Interviewer: The starting design is a 69-residue minibinder against YdaS, the antitoxin of the YdaST toxin-antitoxin system from an unclassified Sphingomonas.

Target: MGIEANLGTPLAEAVRKVGSQSAFARLVGKSQTSVYGLLRDNKPLWAESVLAVEAATGVSKEQLRPDIYRLAGDVSHQTVPANLRPVR

Starting binder: NNEEEEEISEEDLRAMLRILRRMRNAIRSKASAKGASPEEIRELRKALAKVRRNFLKAFREFLKRKASQ

Here is the predicted structure of the unmutated complex.
């Protein structure tokens, strides 16, 4: 187990669930050294890999890339005022 | 400091097989869920096919290395 053993990030959890950085890298079609770099520098998972990693590990896309996949109603922004709600 | 790419191990291959099974199960579950997005399911099936190809490449790499020992 590499540095992911001691990290609390969602990416580190996903790598632990796969079992190694090497297996994770090949799962997502990247180099092991690129995976290490994301972990070391606390960088987010590549956007194109998020759905595959969620399906593979159960770590949610909302955890892996909250900037892309925030849940409806889980946004830190305020809601639209009642008189301005979009018509559906 | 992992500056060199590590060789694929037998343990890694077993992990990838487990992952393929988990992905297949997760996709089946999502595809049967109420409100499933056809677009999301299509993307997940493409991702599964890609992971299968990556596994086969890793497996061939491993077998080639073993044949040379």
């Amino acid at each position: 187990m590499g540095i992911e053993a001691n990290l609390g990030t969602p990416l580190a959890e996903a790598v632990r669930k796969v079992g190694s950085q090497s297996a994770f890298a090949r799962l997502v079609g990247k180099s092991q050294t690129s995976v290490y770099g994301l972990l070391r520098d606390n960088k987010p998972l590549w956007a194109e890999s998020v759905l595959a990693v969620e399906a593979a590990t159960g770590v949610s896309k909302e955890q892996l890339r909250p900037d892309i996949y925030r849940l409806a109603g889980d946004v830190s922004h305020q809601t639209v005022p009642a008189n301005l709600r979009p018509v559906r | 400091n992992n500056e060199e790419e590590e060789e694929i191990s037998e343990e890694d291959l077993r992990a990838m097989l487990r992952i393929l099974r988990r992905m297949r199960n997760a996709i089946r579950s999502k595809a049967s869920a109420k409100g499933a997005s056809p677009e999301e399911i299509r993307e997940l099936r493409k991702a599964l096919a890609k992971v299968r190809r990556n596994f086969l490449k890793a497996f061939r790499e491993f077998l080639k290395r073993k044949a040379s020992q």

How does it sit?

Designer: Every structure and outcome here is a computed prediction, unconfirmed by experiment. The binder's two helices lay I19, M23, A26, L44 and V51 across a nonpolar patch formed by target V18, L27, L51, A52, A55 and A56. Its N-terminal loop reaches target S31, Q32, T33 and Y36.

Interviewer: In that loop, binder E4 grazes target Q32 and T33, and binder E6 grazes target S22 and Q32. Would you keep the E4K+E6Y mutant or drop it?

Designer: Drop it; predicted binding suffers. K4 has no stable partner, while Y6 rests on target S22 and its backbone hydrogen-bonds to target R26. Those contacts don't explain the loss.

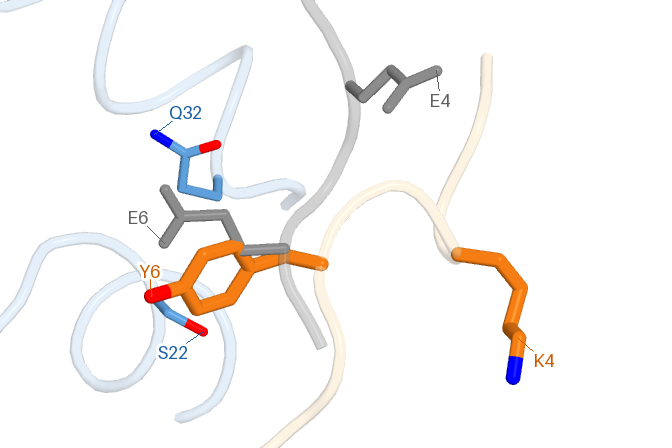
E4K+E6Y near target S22 and Q32, with old side chains gray, new ones orange and target residues blue. Here and below, any dashes link polar atoms that lie close in one sampled model; the text goes by what most predictions agree on, which may be fewer bonds.

Interviewer: Binder E40, in the second helix, forms a salt bridge with target K61 but lies near the like-charged target E54. Changing it along with the lightly engaged E6, would the binder bind better or worse after E6A+E40Q?

Designer: Worse, the prediction says. A6 only brushes target R26 and Q40 has no lasting contact, although binder E5 gains a salt bridge to target R26. Neither replacement can be blamed alone.

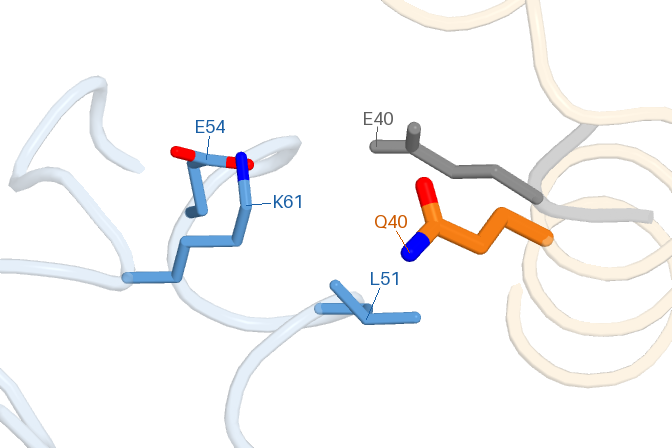
E40Q with target L51, E54 and K61.

Interviewer: Binder D12, in the first helix, hydrogen-bonds to target S20. Say we engineer in D12S. Gain, loss, or no real change?

Designer: A large predicted loss. S12 holds no steady contact. Serine can hydrogen-bond too, but probably lacks the reach or charge this spot needs.

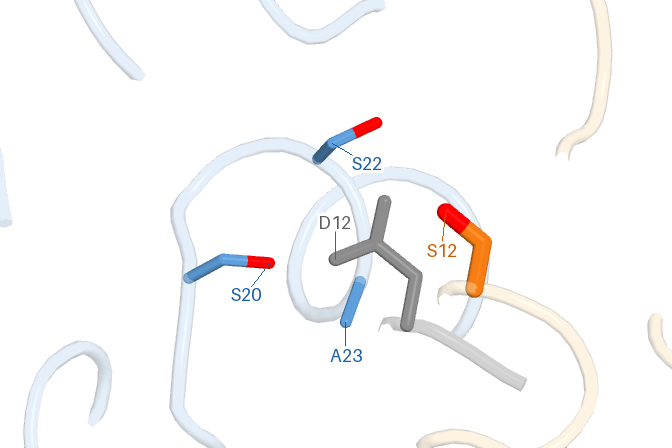
D12S with target S20, S22 and A23.

Interviewer: Binder I19, also in the first helix, lies against target V18 and L27. Keep I19A or drop it?

Designer: Keep it; predicted binding improves, making this the running best. A19 still meets target L27, and binder M16 gains target A23, though binder R18 loses its hydrogen bond to target V18's backbone. A smaller side chain may let the helix settle closer.

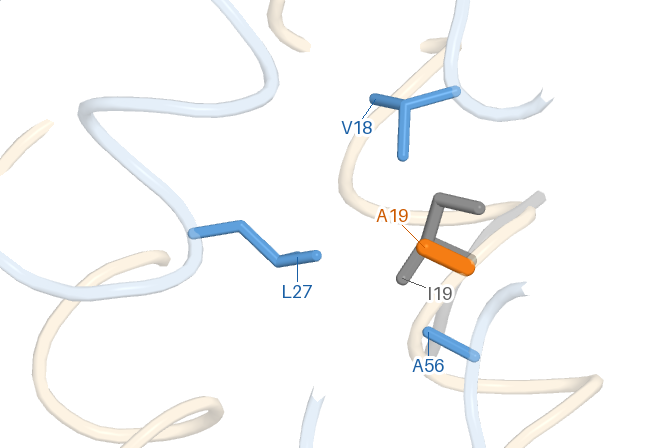
I19A with target V18, L27 and A56.

Interviewer: Binder N54, in the second helix, now hydrogen-bonds to target L27's backbone. Better or worse after N54W?

Designer: Far worse, as modelled. W54 trades that bond for packing against target G29. Binder M16 loses target A23, and binder E61 loses its salt bridge to target R26, suggesting that the bulky ring disturbs the surrounding fit.

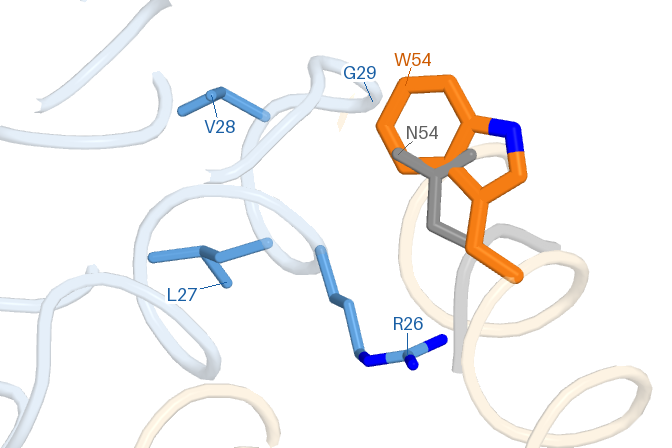
N54W with target R26, L27, V28 and G29.

Interviewer: Binder M23, in the first helix, nestles against target A52, A55 and A56. Does M23Y bring a gain, a loss, or no real change?

Designer: A large computed loss, with no reliable placement of the binder. Flexible methionine may fit these alanines where a rigid, polar-tipped ring cannot.

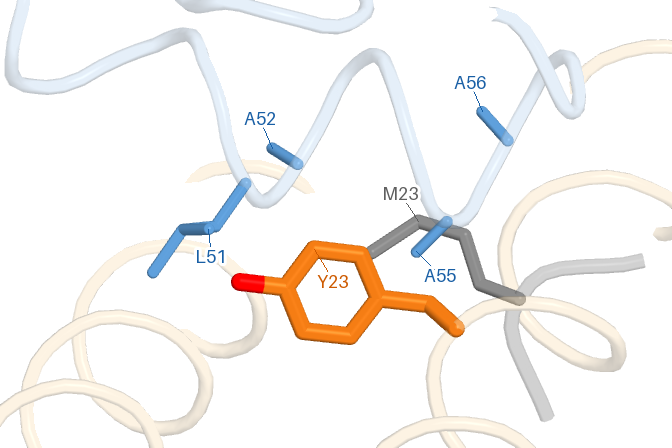
M23Y with target L51, A52, A55 and A56.

Interviewer: In the binder's second helix, E43 skims target L51 and E61 pairs with target R26. Would you keep E43R+E61T or drop it?

Designer: Drop it; modelled binding suffers. R43 leans on target L51, but T61 has no stable partner. The lost salt bridge is a plausible cause, though this mutant doesn't isolate it.

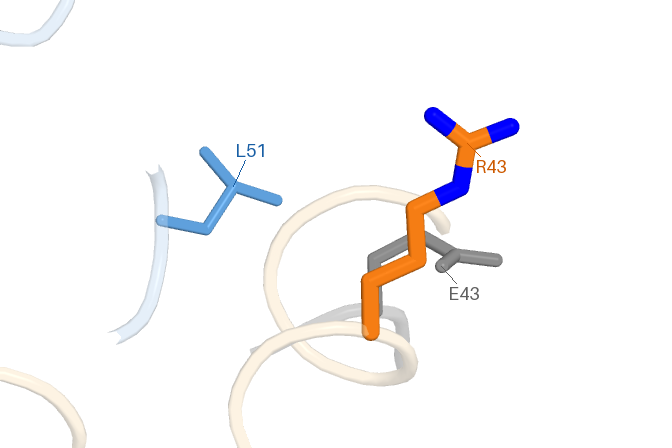
E43R with target L51.

Interviewer: In the running best, binder loop residue E4 has no regular partner on the target. Better or worse after E4D?

Designer: Neither; binding is predicted to be similar. D4 is equally unengaged and keeps the charge, which probably explains why. E4 stays.

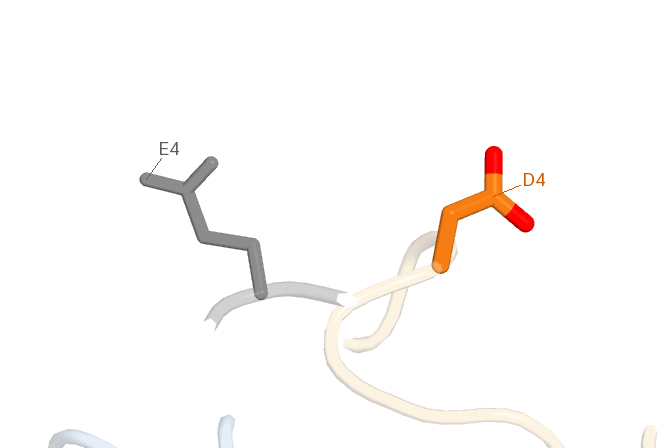
E4D, with the old binder laid onto the new pose and no target residue close enough to draw.

Interviewer: Binder A19 touches target L27, and binder N54 bonds to that residue's backbone. Say we introduce A19T+N54F. Gain, loss, or no real change?

Designer: A large predicted loss, leaving no trustworthy pose. Branched threonine might crowd position 19, and phenylalanine's side chain cannot make the hydrogen bond. Either could contribute.

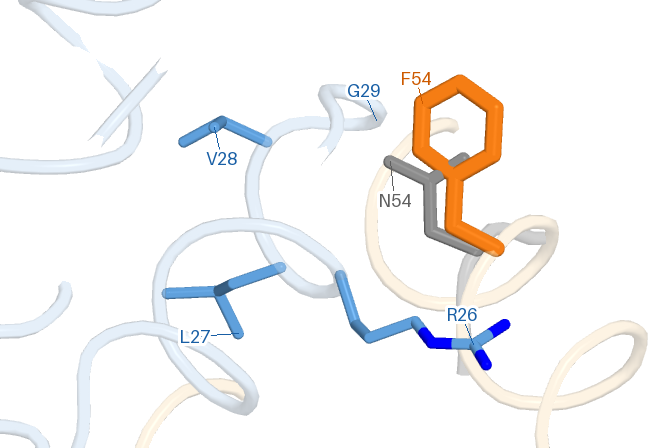
N54F laid onto the earlier pose, with target R26, L27, V28 and G29.

Interviewer: Binder N54 and E61 hold target L27 and R26 respectively. Keep or drop N54E+E61R?

Designer: Drop it; expected binding weakens. Neither new residue engages steadily, and binder M16 and A19 lose target A23 and L27 respectively. Glutamate cannot donate a hydrogen bond to a backbone carbonyl, and arginine may repel target R26.

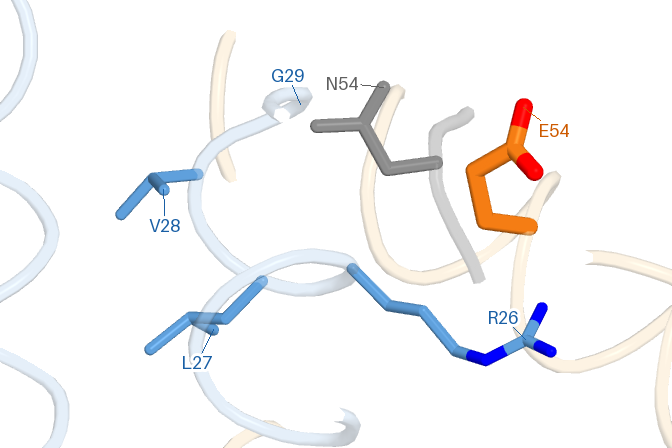
N54E with target R26, L27, V28 and G29.

Interviewer: Binder A15, in the first helix, lightly touches target V18 and A23. Better or worse after A15V?

Designer: Far worse, by prediction. V15 packs against target V18, but binder M16 loses target A23. Valine, which branches close to the backbone, may gain its contact at the expense of its neighbor's fit.

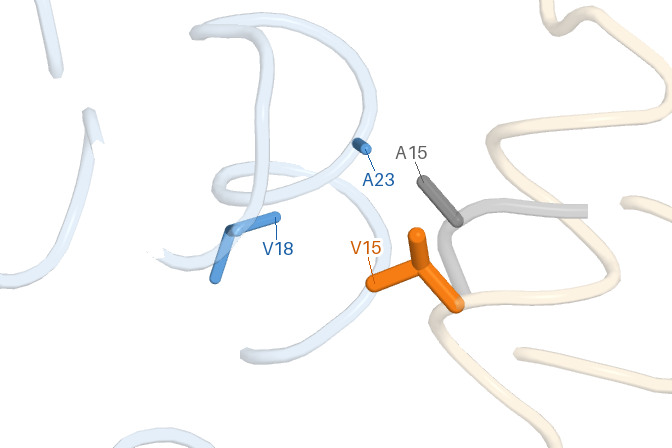
A15V with target V18 and A23.

Interviewer: Binder loop residue E3 has no stable partner, and binder A58, in the second helix, grazes target R26. With E3A+A58S, gain, loss, or no real change?

Designer: No real change is predicted, so neither carries forward. A3 remains free, while S58 hydrogen-bonds to target R26. That bond may merely replace one with water.

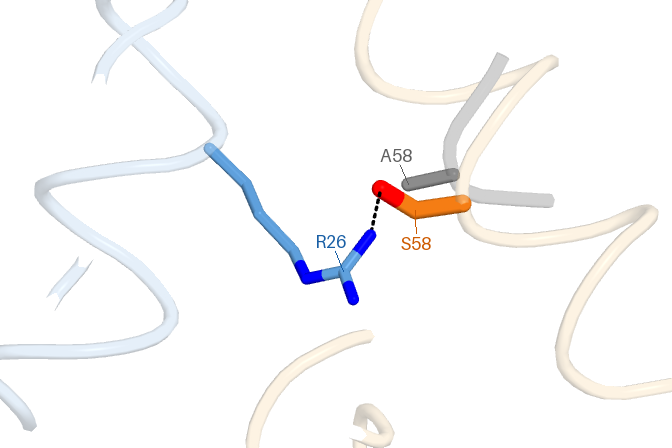
A58S with target R26.

Interviewer: In the binder's second helix, E40 pairs with target K61 and A47 sits against target A52. Keep or drop E40D+A47I?

Designer: Drop it; predicted binding suffers badly, and the pose becomes uncertain. Isoleucine may be too large where two alanines meet, but its effect can't be separated from shortening the acid.

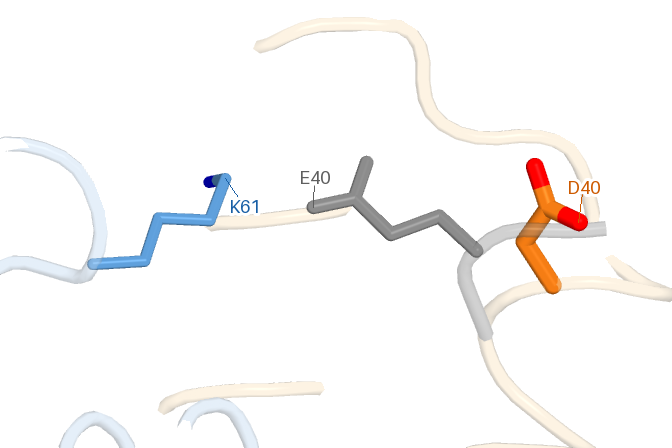
E40D laid onto the earlier pose, with target K61.

Interviewer: Again, binder A19 meets target L27 and binder E40 meets target K61. Better or worse after A19G+E40N?

Designer: Neither; computed binding is similar, and the running best stands. G19 just brushes target A56, N40 loses the salt bridge, and binder A15 gains packing against target V18. That suggests the bridge is dispensable and position 19 needs little bulk, unless the two effects cancel.

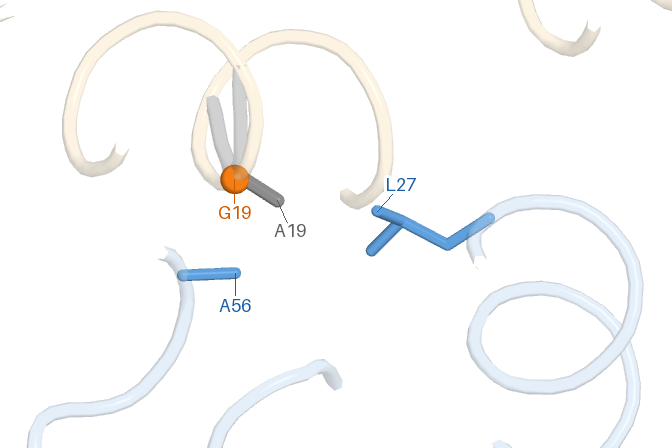
A19G with target L27 and A56.

Interviewer: Binder M16, in the first helix, spans target A23, R26 and L27. Say we engineer in M16W. Gain, loss, or no real change?

Designer: A large predicted loss. W16 retains only target R26, binder D12 loses its packing against target A23, and binder E61 loses its salt bridge. The broad ring probably cannot follow the surface as methionine does.

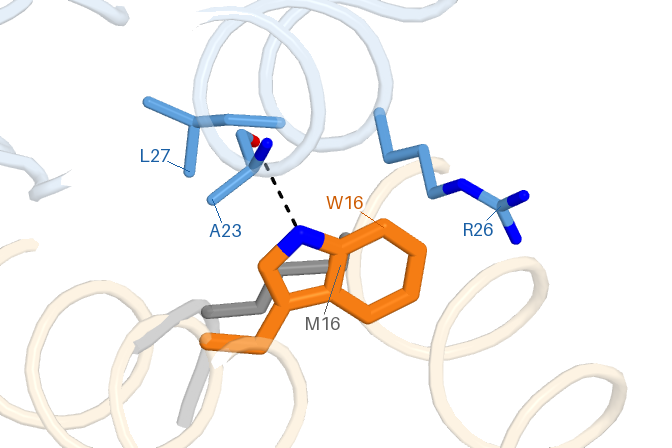
M16W with target A23, R26 and L27.

Interviewer: In the binder's first helix, A15 skims target V18 and A23, and A26 rests on target A55. Keep or drop A15D+A26V?

Designer: Keep it; predicted binding improves, and both join I19A in the running best. D15 packs against target V18, and V26 keeps target A55. Binder N2 gains target Y36, and binder E5 gains packing and a hydrogen bond with target Q32. Binder E40 loses its bridge to target K61, while binder K30 no longer lies near that like charge. Valine may cover target A55 better, or aspartate may suit the patch's polar edge, but neither can take sole credit.

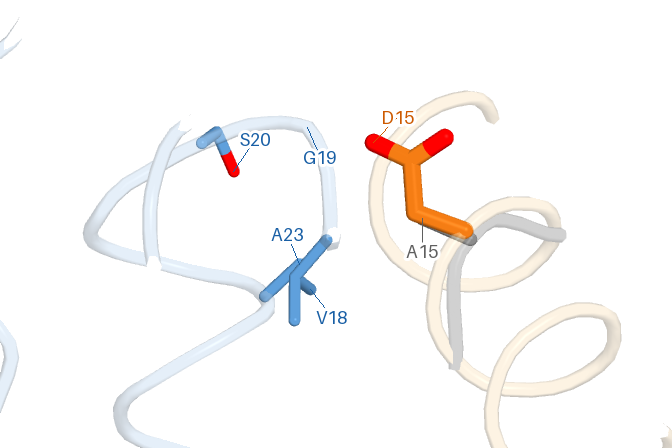
A15D with target V18, G19, S20 and A23.

Interviewer: Binder loop residue E5 now rests on target S31 and Q32 and hydrogen-bonds to target Q32 and T33. Binder M16 still spans target A23, R26 and L27. Better or worse after E5K+M16Q?

Designer: Far worse, as modelled. Neither K5 nor Q16 keeps a partner, the binder moves, and its N2 and E6 lose target Y36 and S22 respectively. Lysine cannot accept glutamate's hydrogen bonds, and glutamine may be too polar for methionine's place. Either could be responsible.

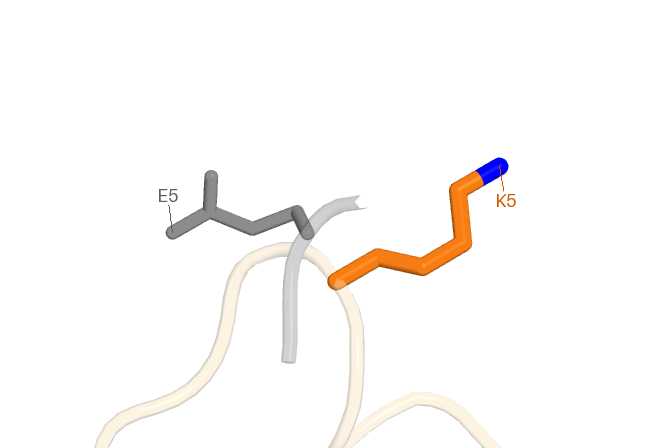
E5K, with the old binder laid onto the new pose and no target residue close enough to draw.

Interviewer: Which design is best overall?

Designer: I19A+A15D+A26V. It is predicted to bind far better than the start, with a confidently modelled interface.

Final binder: NNEEEEEISEEDLRDMLRALRRMRNVIRSKASAKGASPEEIRELRKALAKVRRNFLKAFREFLKRKASQ

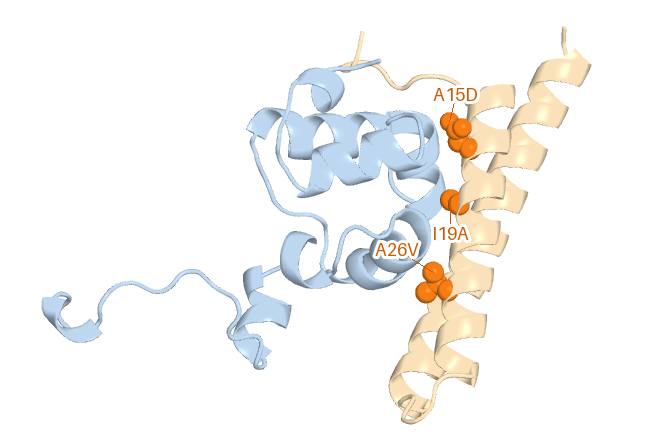
The final complex, with the target pale blue, the binder pale orange and the side chains changed by I19A+A15D+A26V as orange spheres.

Interviewer: What does this target want from a binder?

Designer: The predictions favor a close nonpolar fit, with flexible methionines at binder positions 16 and 23, a small residue at 19 and probably at 47, and V51 against target L27. Binder D15 and V26 are favored as a pair.

Around that core, they favor polar anchors: binder D12 to target S20, binder N54 to target L27's backbone, and probably binder E5 to target Q32 and T33 and binder E61 to target R26. They argue against aromatic rings at binder positions 16, 23 and 54, valine at 15 and serine at 12, and, less certainly, against reversing the charge at 5 or 61.